# Side-chain replacements in a nanobody against a DNA-packaging protein

The starting design, a nanobody (VHH) of 125 residues, had no reliably predicted position on its target, a DNA-packaging protein from the Terrabacteria group. All structures and changes in binding described here were computed, not measured.

Target sequence: MLESVKKALRISNNVFDDEVQGLIDAAKMDLEQSGVDPEVINEDDPLIKRAVTVYCKAEFGYDNPDAGRFRDSYESLKNHLSLAGDYHASVE

Starting nanobody: QVQLVETGGGLVQPGGSLRLSCTASGFYFSIYAMNWVRQAPGKGLEWLSGINALGTTTYYADSVKGRFTISRDNAKNTLYLQMNSLQPDDTAVYFCAKSRWAVVSPGSLDEIDIWGQGTQVTVSS

Residues were numbered sequentially along each chain, not by an antibody scheme. All replacements lay in the nanobody's binding loops, CDR1 to CDR3, and each variant was compared with the best design so far, termed the reference.

## The three binding loops

Of the starting design and the variant Tyr28→Arg + Arg100→Pro + Ala102→Gly, the better predicted binder was the starting design. Neither could be placed reliably, so contacts could not explain the effect of these CDR1 and CDR3 replacements.

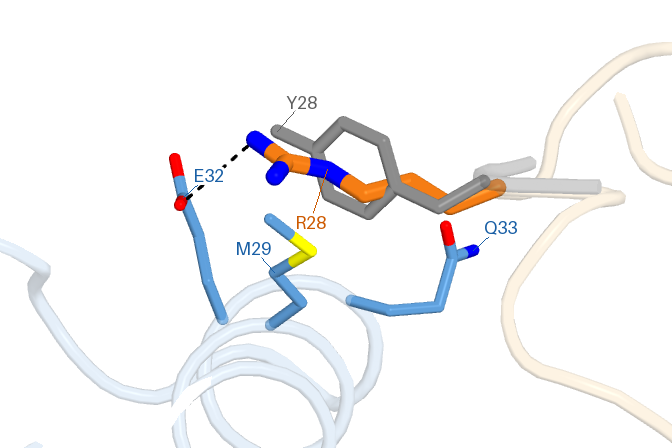
Tyr28→Arg, with the old side chain in gray, the new in orange, and target Met29, Glu32 and Gln33 in blue. Only one of the repeated predictions is pictured each time, with dashes for its possible hydrogen bonds; the description keeps to bonds found in a majority of the models.

In the calculations, Tyr59→Gln appeared to be neutral. Exchanging this CDR2 ring for an amide left the binding position unresolved, and the reference stood.

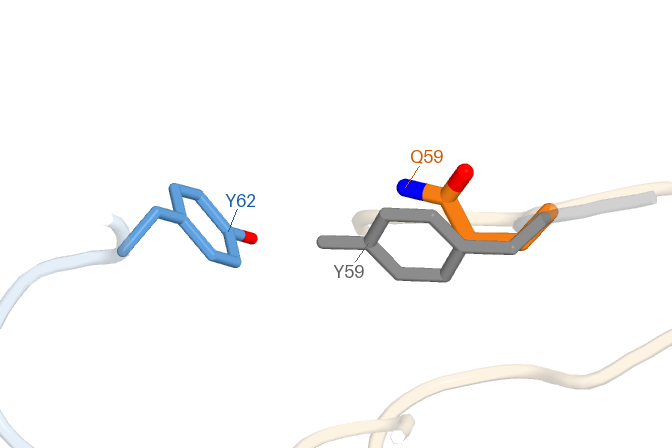
Tyr59→Gln, with target Tyr62.

For Tyr32→His, the prediction was likewise little or no change. The smaller CDR1 ring brought no defined interface and was not retained.

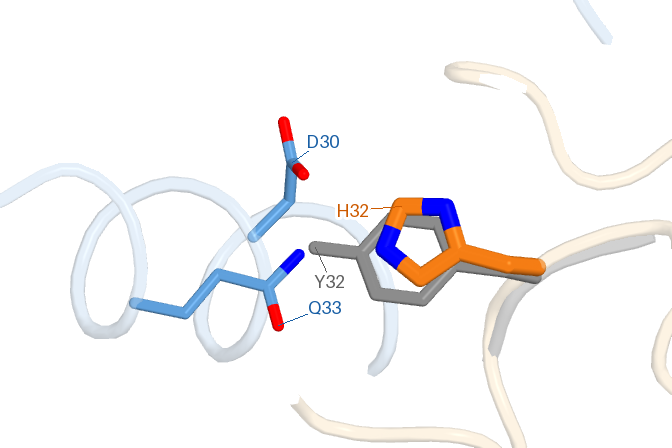
Tyr32→His, with target Asp30 and Gln33.

Phe27→Asn + Tyr28→His + Tyr59→Met lowered the predicted affinity. Three large aromatic side chains in CDR1 and CDR2 were replaced together, but without a dependable complex the cause remained unknown.

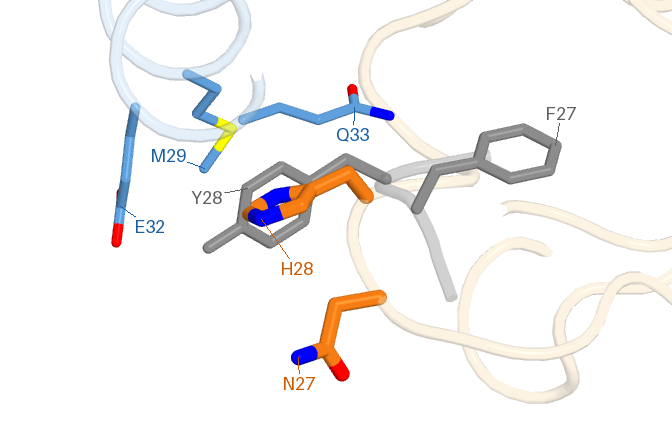
Tyr28→His and Phe27→Asn, with target Met29, Glu32 and Gln33.

## CDR3 and its surroundings

The predicted result of Val103→Ser was a gain in binding, and this variant became the reference. The nanobody now adopted a defined position, with Ser103 hydrogen-bonding to target Glu59 and Arg71 through its side chain and to Glu59 through its backbone. A small hydroxyl probably suited these charged neighbours better than the nonpolar branch of valine.

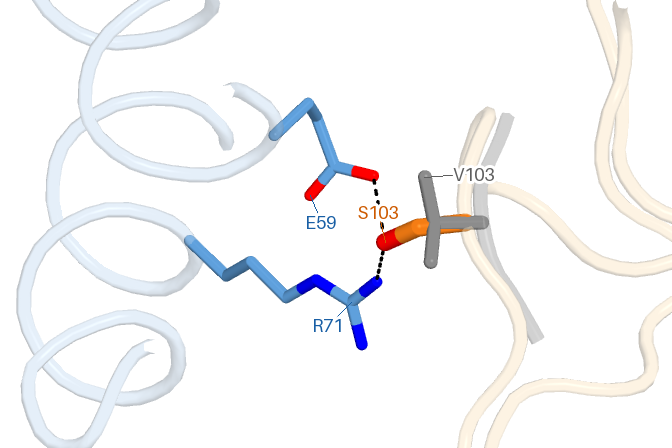
Val103→Ser, with target Glu59 and Arg71.

Between the reference and Val104→Leu + Gly107→Asp + Leu109→Met, the prediction favored the reference. None of these CDR3 positions made a consistent target contact before or after. Nearby binder Ser105 lost its hydrogen bond to target Arg71, however, suggesting an indirect effect on loop shape.

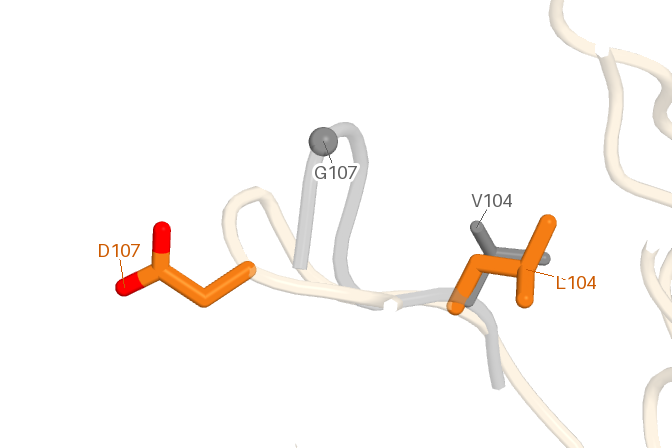
Val104→Leu and Gly107→Asp, with no target residue close enough to draw.

As modelled, Tyr28→His + Trp101→Tyr + Ser103→Val appeared to compromise binding severely. In the reference, Tyr28 had rested against target Met29 and Gln33 and hydrogen-bonded to Glu32, while Trp101 had spanned target Tyr55, Glu59, Arg71, Tyr74 and Glu75. With both rings reduced and the Ser103 hydroxyl removed, the nanobody lost its defined position. Any of the three replacements could have contributed.

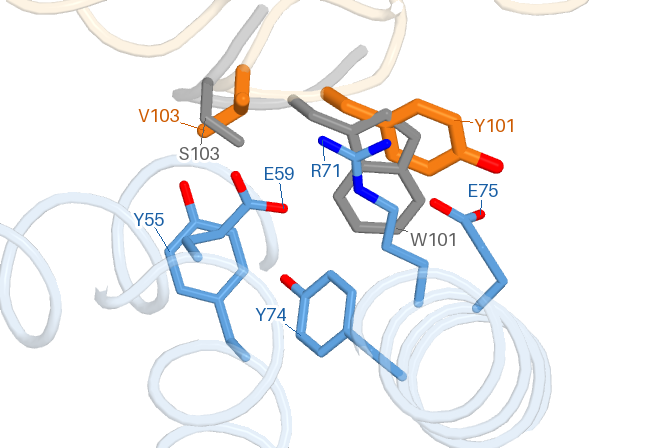
Trp101→Tyr and Ser103→Val, with target Tyr55, Glu59, Arg71, Tyr74 and Glu75.

For Ala102→Pro, the prediction was better binding, and proline was carried forward. Alanine's backbone hydrogen bond to target Glu59 gave way to ring packing against target Tyr55 and Glu59. Binder Gly26 gained a backbone hydrogen bond to target Gln33, while Ser103 lost its backbone bond to target Glu59 and Ser105 its bond to target Arg71. Packing and a stiffer loop may have outweighed these losses.

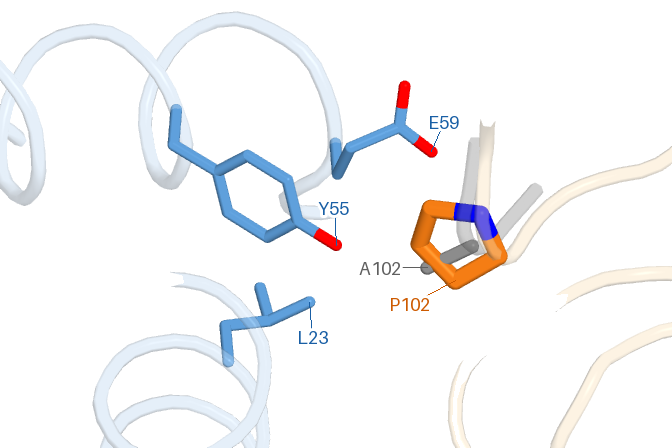
Ala102→Pro, with target Leu23, Tyr55 and Glu59.

## CDR2, CDR3 and the target helices

Ser30→Gly + Ala53→Phe + Tyr59→Gln raised the predicted affinity, and all three entered the reference. Whereas Ala53 in CDR2 had made no lasting contact, Phe53 lay against target Gly22, Leu23 and Ala26, a helical patch whose small residues plausibly left room for a ring. Binder Pro102 also reached target Leu23, although the Gly26 hydrogen bond disappeared. Binder positions 30 and 59 still lacked steady contacts, but no variant isolated the contribution of phenylalanine.

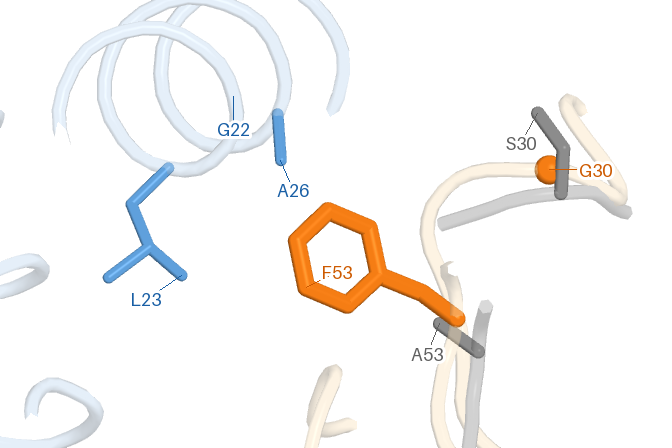
Ala53→Phe and Ser30→Gly, with target Gly22, Leu23 and Ala26.

The computed result of Val104→Ile was essentially no change, and valine was kept. Neither side chain consistently touched the target, which may explain why an extra carbon mattered little.

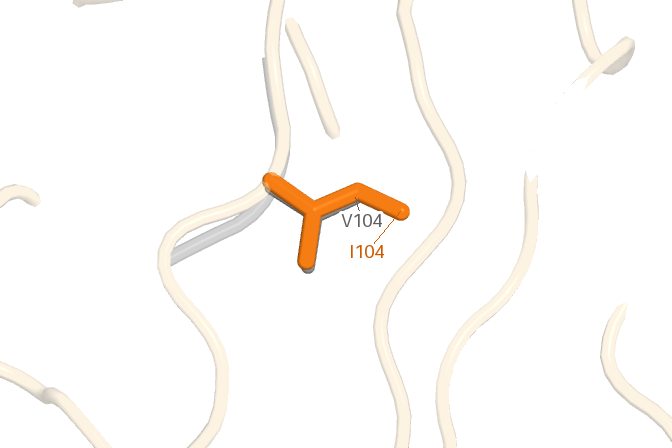
Val104→Ile, with no target residue near enough to show.

Of the reference and Tyr32→Lys + Phe53→Glu + Ser103→Arg, the reference was by far the better predicted binder. Its Tyr32 had packed against and hydrogen-bonded to target Asp30, Phe53 had covered the nonpolar patch, and Ser103 had linked target Glu59 and Arg71. With charges at all three sites, the variant could not be placed reliably, and the individual effects were inseparable.

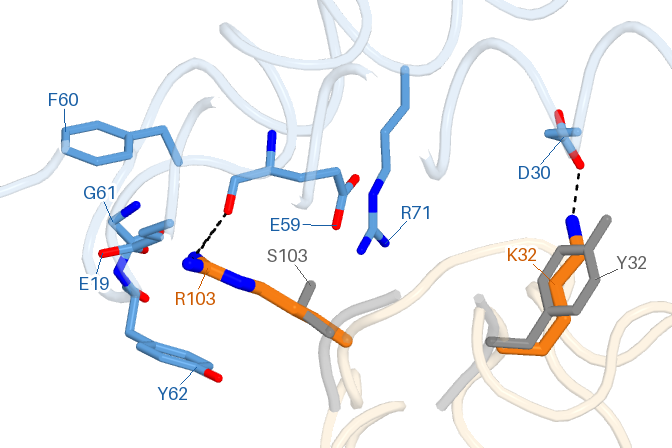
Ser103→Arg and Tyr32→Lys, with target residues including Asp30, Glu59 and Arg71.

In the calculations, Arg100→Tyr + Trp101→Gln + Ser105→Asp appeared to weaken binding greatly. No dependable complex remained. The variant removed both the charge that had formed a salt bridge with target Glu75 and the broad tryptophan ring, and put an acid where Ser105 had only grazed target Arg71. The first two changes offered plausible explanations, though neither was tested alone.

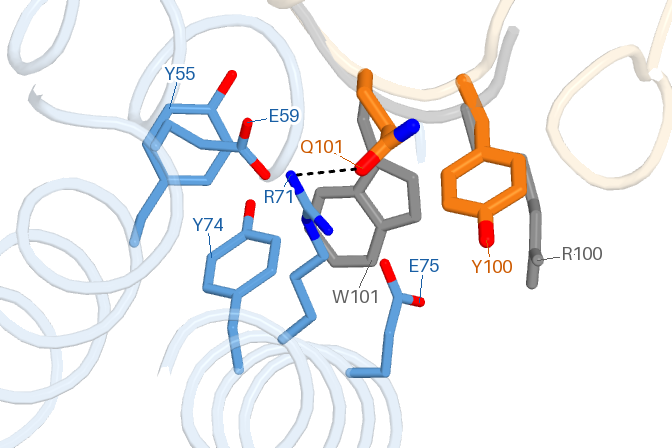
Trp101→Gln and Arg100→Tyr, with target Tyr55, Glu59, Arg71, Tyr74 and Glu75.

For Gly26→Pro + Phe53→Asp + Ser103→Arg, the expectation was much worse binding. Position 26 still only brushed target Gln33, while Asp53 kept none of the phenylalanine packing. Arg103 formed a salt bridge with target Glu59 and hydrogen bonds to the target backbone at Ala58 and Gly61, but lay near the like charge of target Arg71. Binder Tyr28 and Pro102 also lost packing against target Gln33 and Leu23, respectively. Repulsion and lost packing may together have exceeded the value of the new bonds.

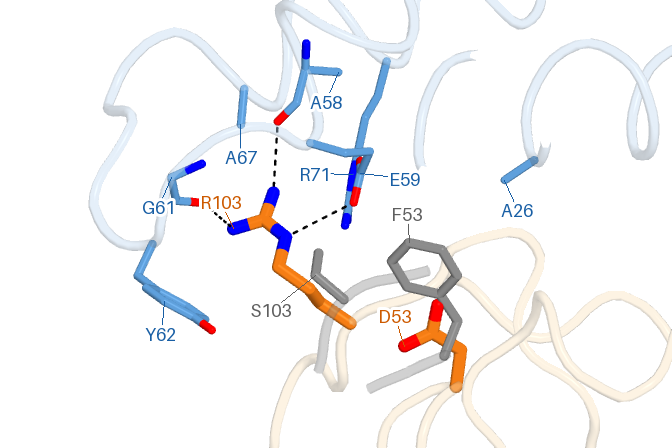
Ser103→Arg and Phe53→Asp, with target residues including Ala26, Ala58, Glu59, Gly61 and Arg71.

Pro102→Asn sharply lowered the predicted affinity. Proline had packed against target Leu23, Tyr55 and Glu59. Asparagine retained packing only with Glu59, while hydrogen-bonding to Tyr55 and, through its backbone, to Glu59. Binder Phe53 also lost contact with target Gly22 and Leu23. As in the comparison with alanine, the rigid ring seemed more valuable than hydrogen bonds, perhaps partly because it supported the adjoining packing.

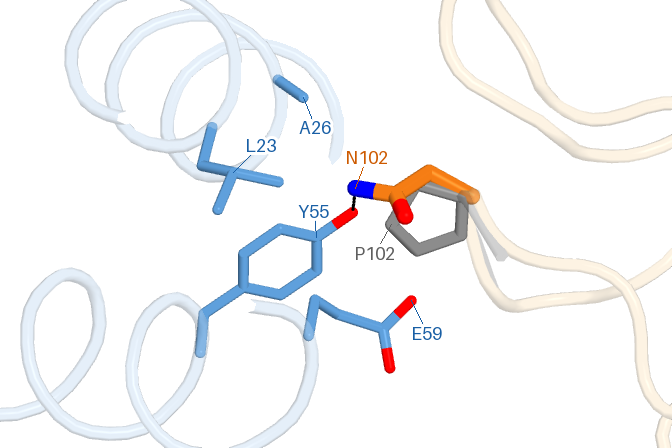
Pro102→Asn, with target Leu23, Ala26, Tyr55 and Glu59.

## CDR1 and the target surface around Asp30

The predicted result of Tyr28→Phe + Tyr32→His + Ser99→Asp was a gain, and the variant became the reference. Phe28 lost the hydroxyl bond to target Glu32 but kept its packing against target Met29, Glu32 and Gln33 and its backbone bond to Gln33. His32 exchanged tyrosine's contacts with target Asp30 for a hydrogen bond to target Gln33. Position 99 in CDR3 had no steady contact in either design, and Ser103 lost its bond to target Arg71. These contacts did not clearly explain the gain, and Tyr32→His alone had been neutral in the starting design.

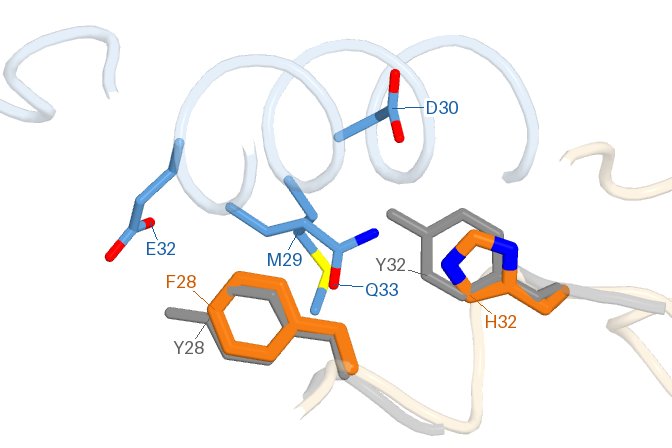
Tyr28→Phe and Tyr32→His, with target Met29, Asp30, Glu32 and Gln33.

Between this reference and Ile31→Trp + Arg100→His + Ser103→Met, predicted binding strongly favored the reference. Ile31 had fitted against target Ala26, Met29 and Asp30, Arg100 had paired with target Glu75, and Ser103 had bonded to the side chain and backbone of target Glu59. The variant had no reliable placement, possibly reflecting added bulk, lost polar partners or both.

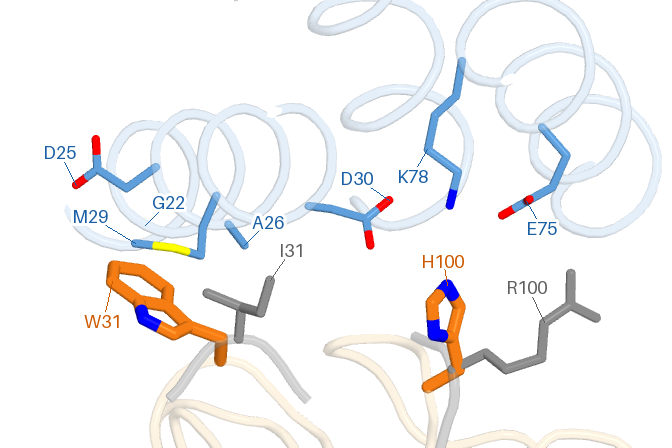
Ile31→Trp and Arg100→His, with target residues including Ala26, Met29, Asp30 and Glu75.

## The interface as a whole

The best design carried Tyr28→Phe + Ser30→Gly + Tyr32→His + Ala53→Phe + Tyr59→Gln + Ser99→Asp + Ala102→Pro + Val103→Ser. It was predicted to bind far better than the starting nanobody, with moderate confidence in the modelled interface.

Final nanobody: QVQLVETGGGLVQPGGSLRLSCTASGFFFGIHAMNWVRQAPGKGLEWLSGINFLGTTTQYADSVKGRFTISRDNAKNTLYLQMNSLQPDDTAVYFCAKDRWPSVSPGSLDEIDIWGQGTQVTVSS

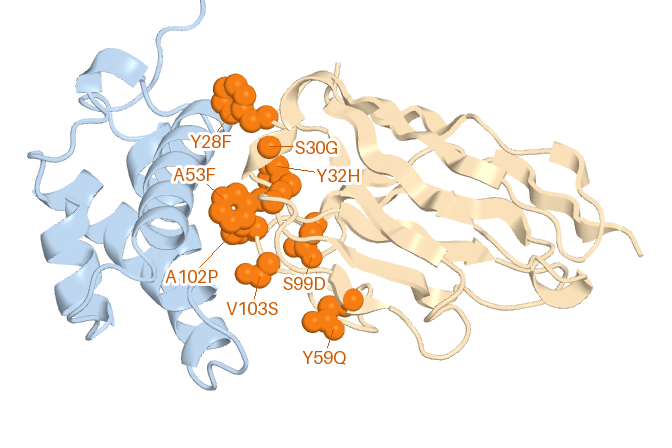
The final complex, with the target in pale blue, the nanobody in pale orange and side chains differing from the start as orange spheres.

The predictions favored a binder that combined packing on the target helices with a few polar anchors. The clearest preferences, each supported by a single replacement, were a small hydroxyl at binder position 103 facing target Glu59, and proline at 102 against target Leu23, Tyr55 and Glu59.

Combined replacements suggested the rest. In CDR3, these were a positive charge at 100 for target Glu75 and a broad aromatic ring at 101. In CDR2, a hydrophobic ring at 53 covered target Gly22, Leu23 and Ala26. In CDR1, an aromatic residue at 28, a moderately sized aliphatic one at 31 and a hydrogen-bonding ring at 32 met the target between Ala26 and Gln33.

The predictions disfavored trading proline's packing for hydrogen bonds. They also disfavored combinations that put an acid at binder position 53, a long side chain at 103, tryptophan at 31 or a smaller residue at 101, or that removed Arg100.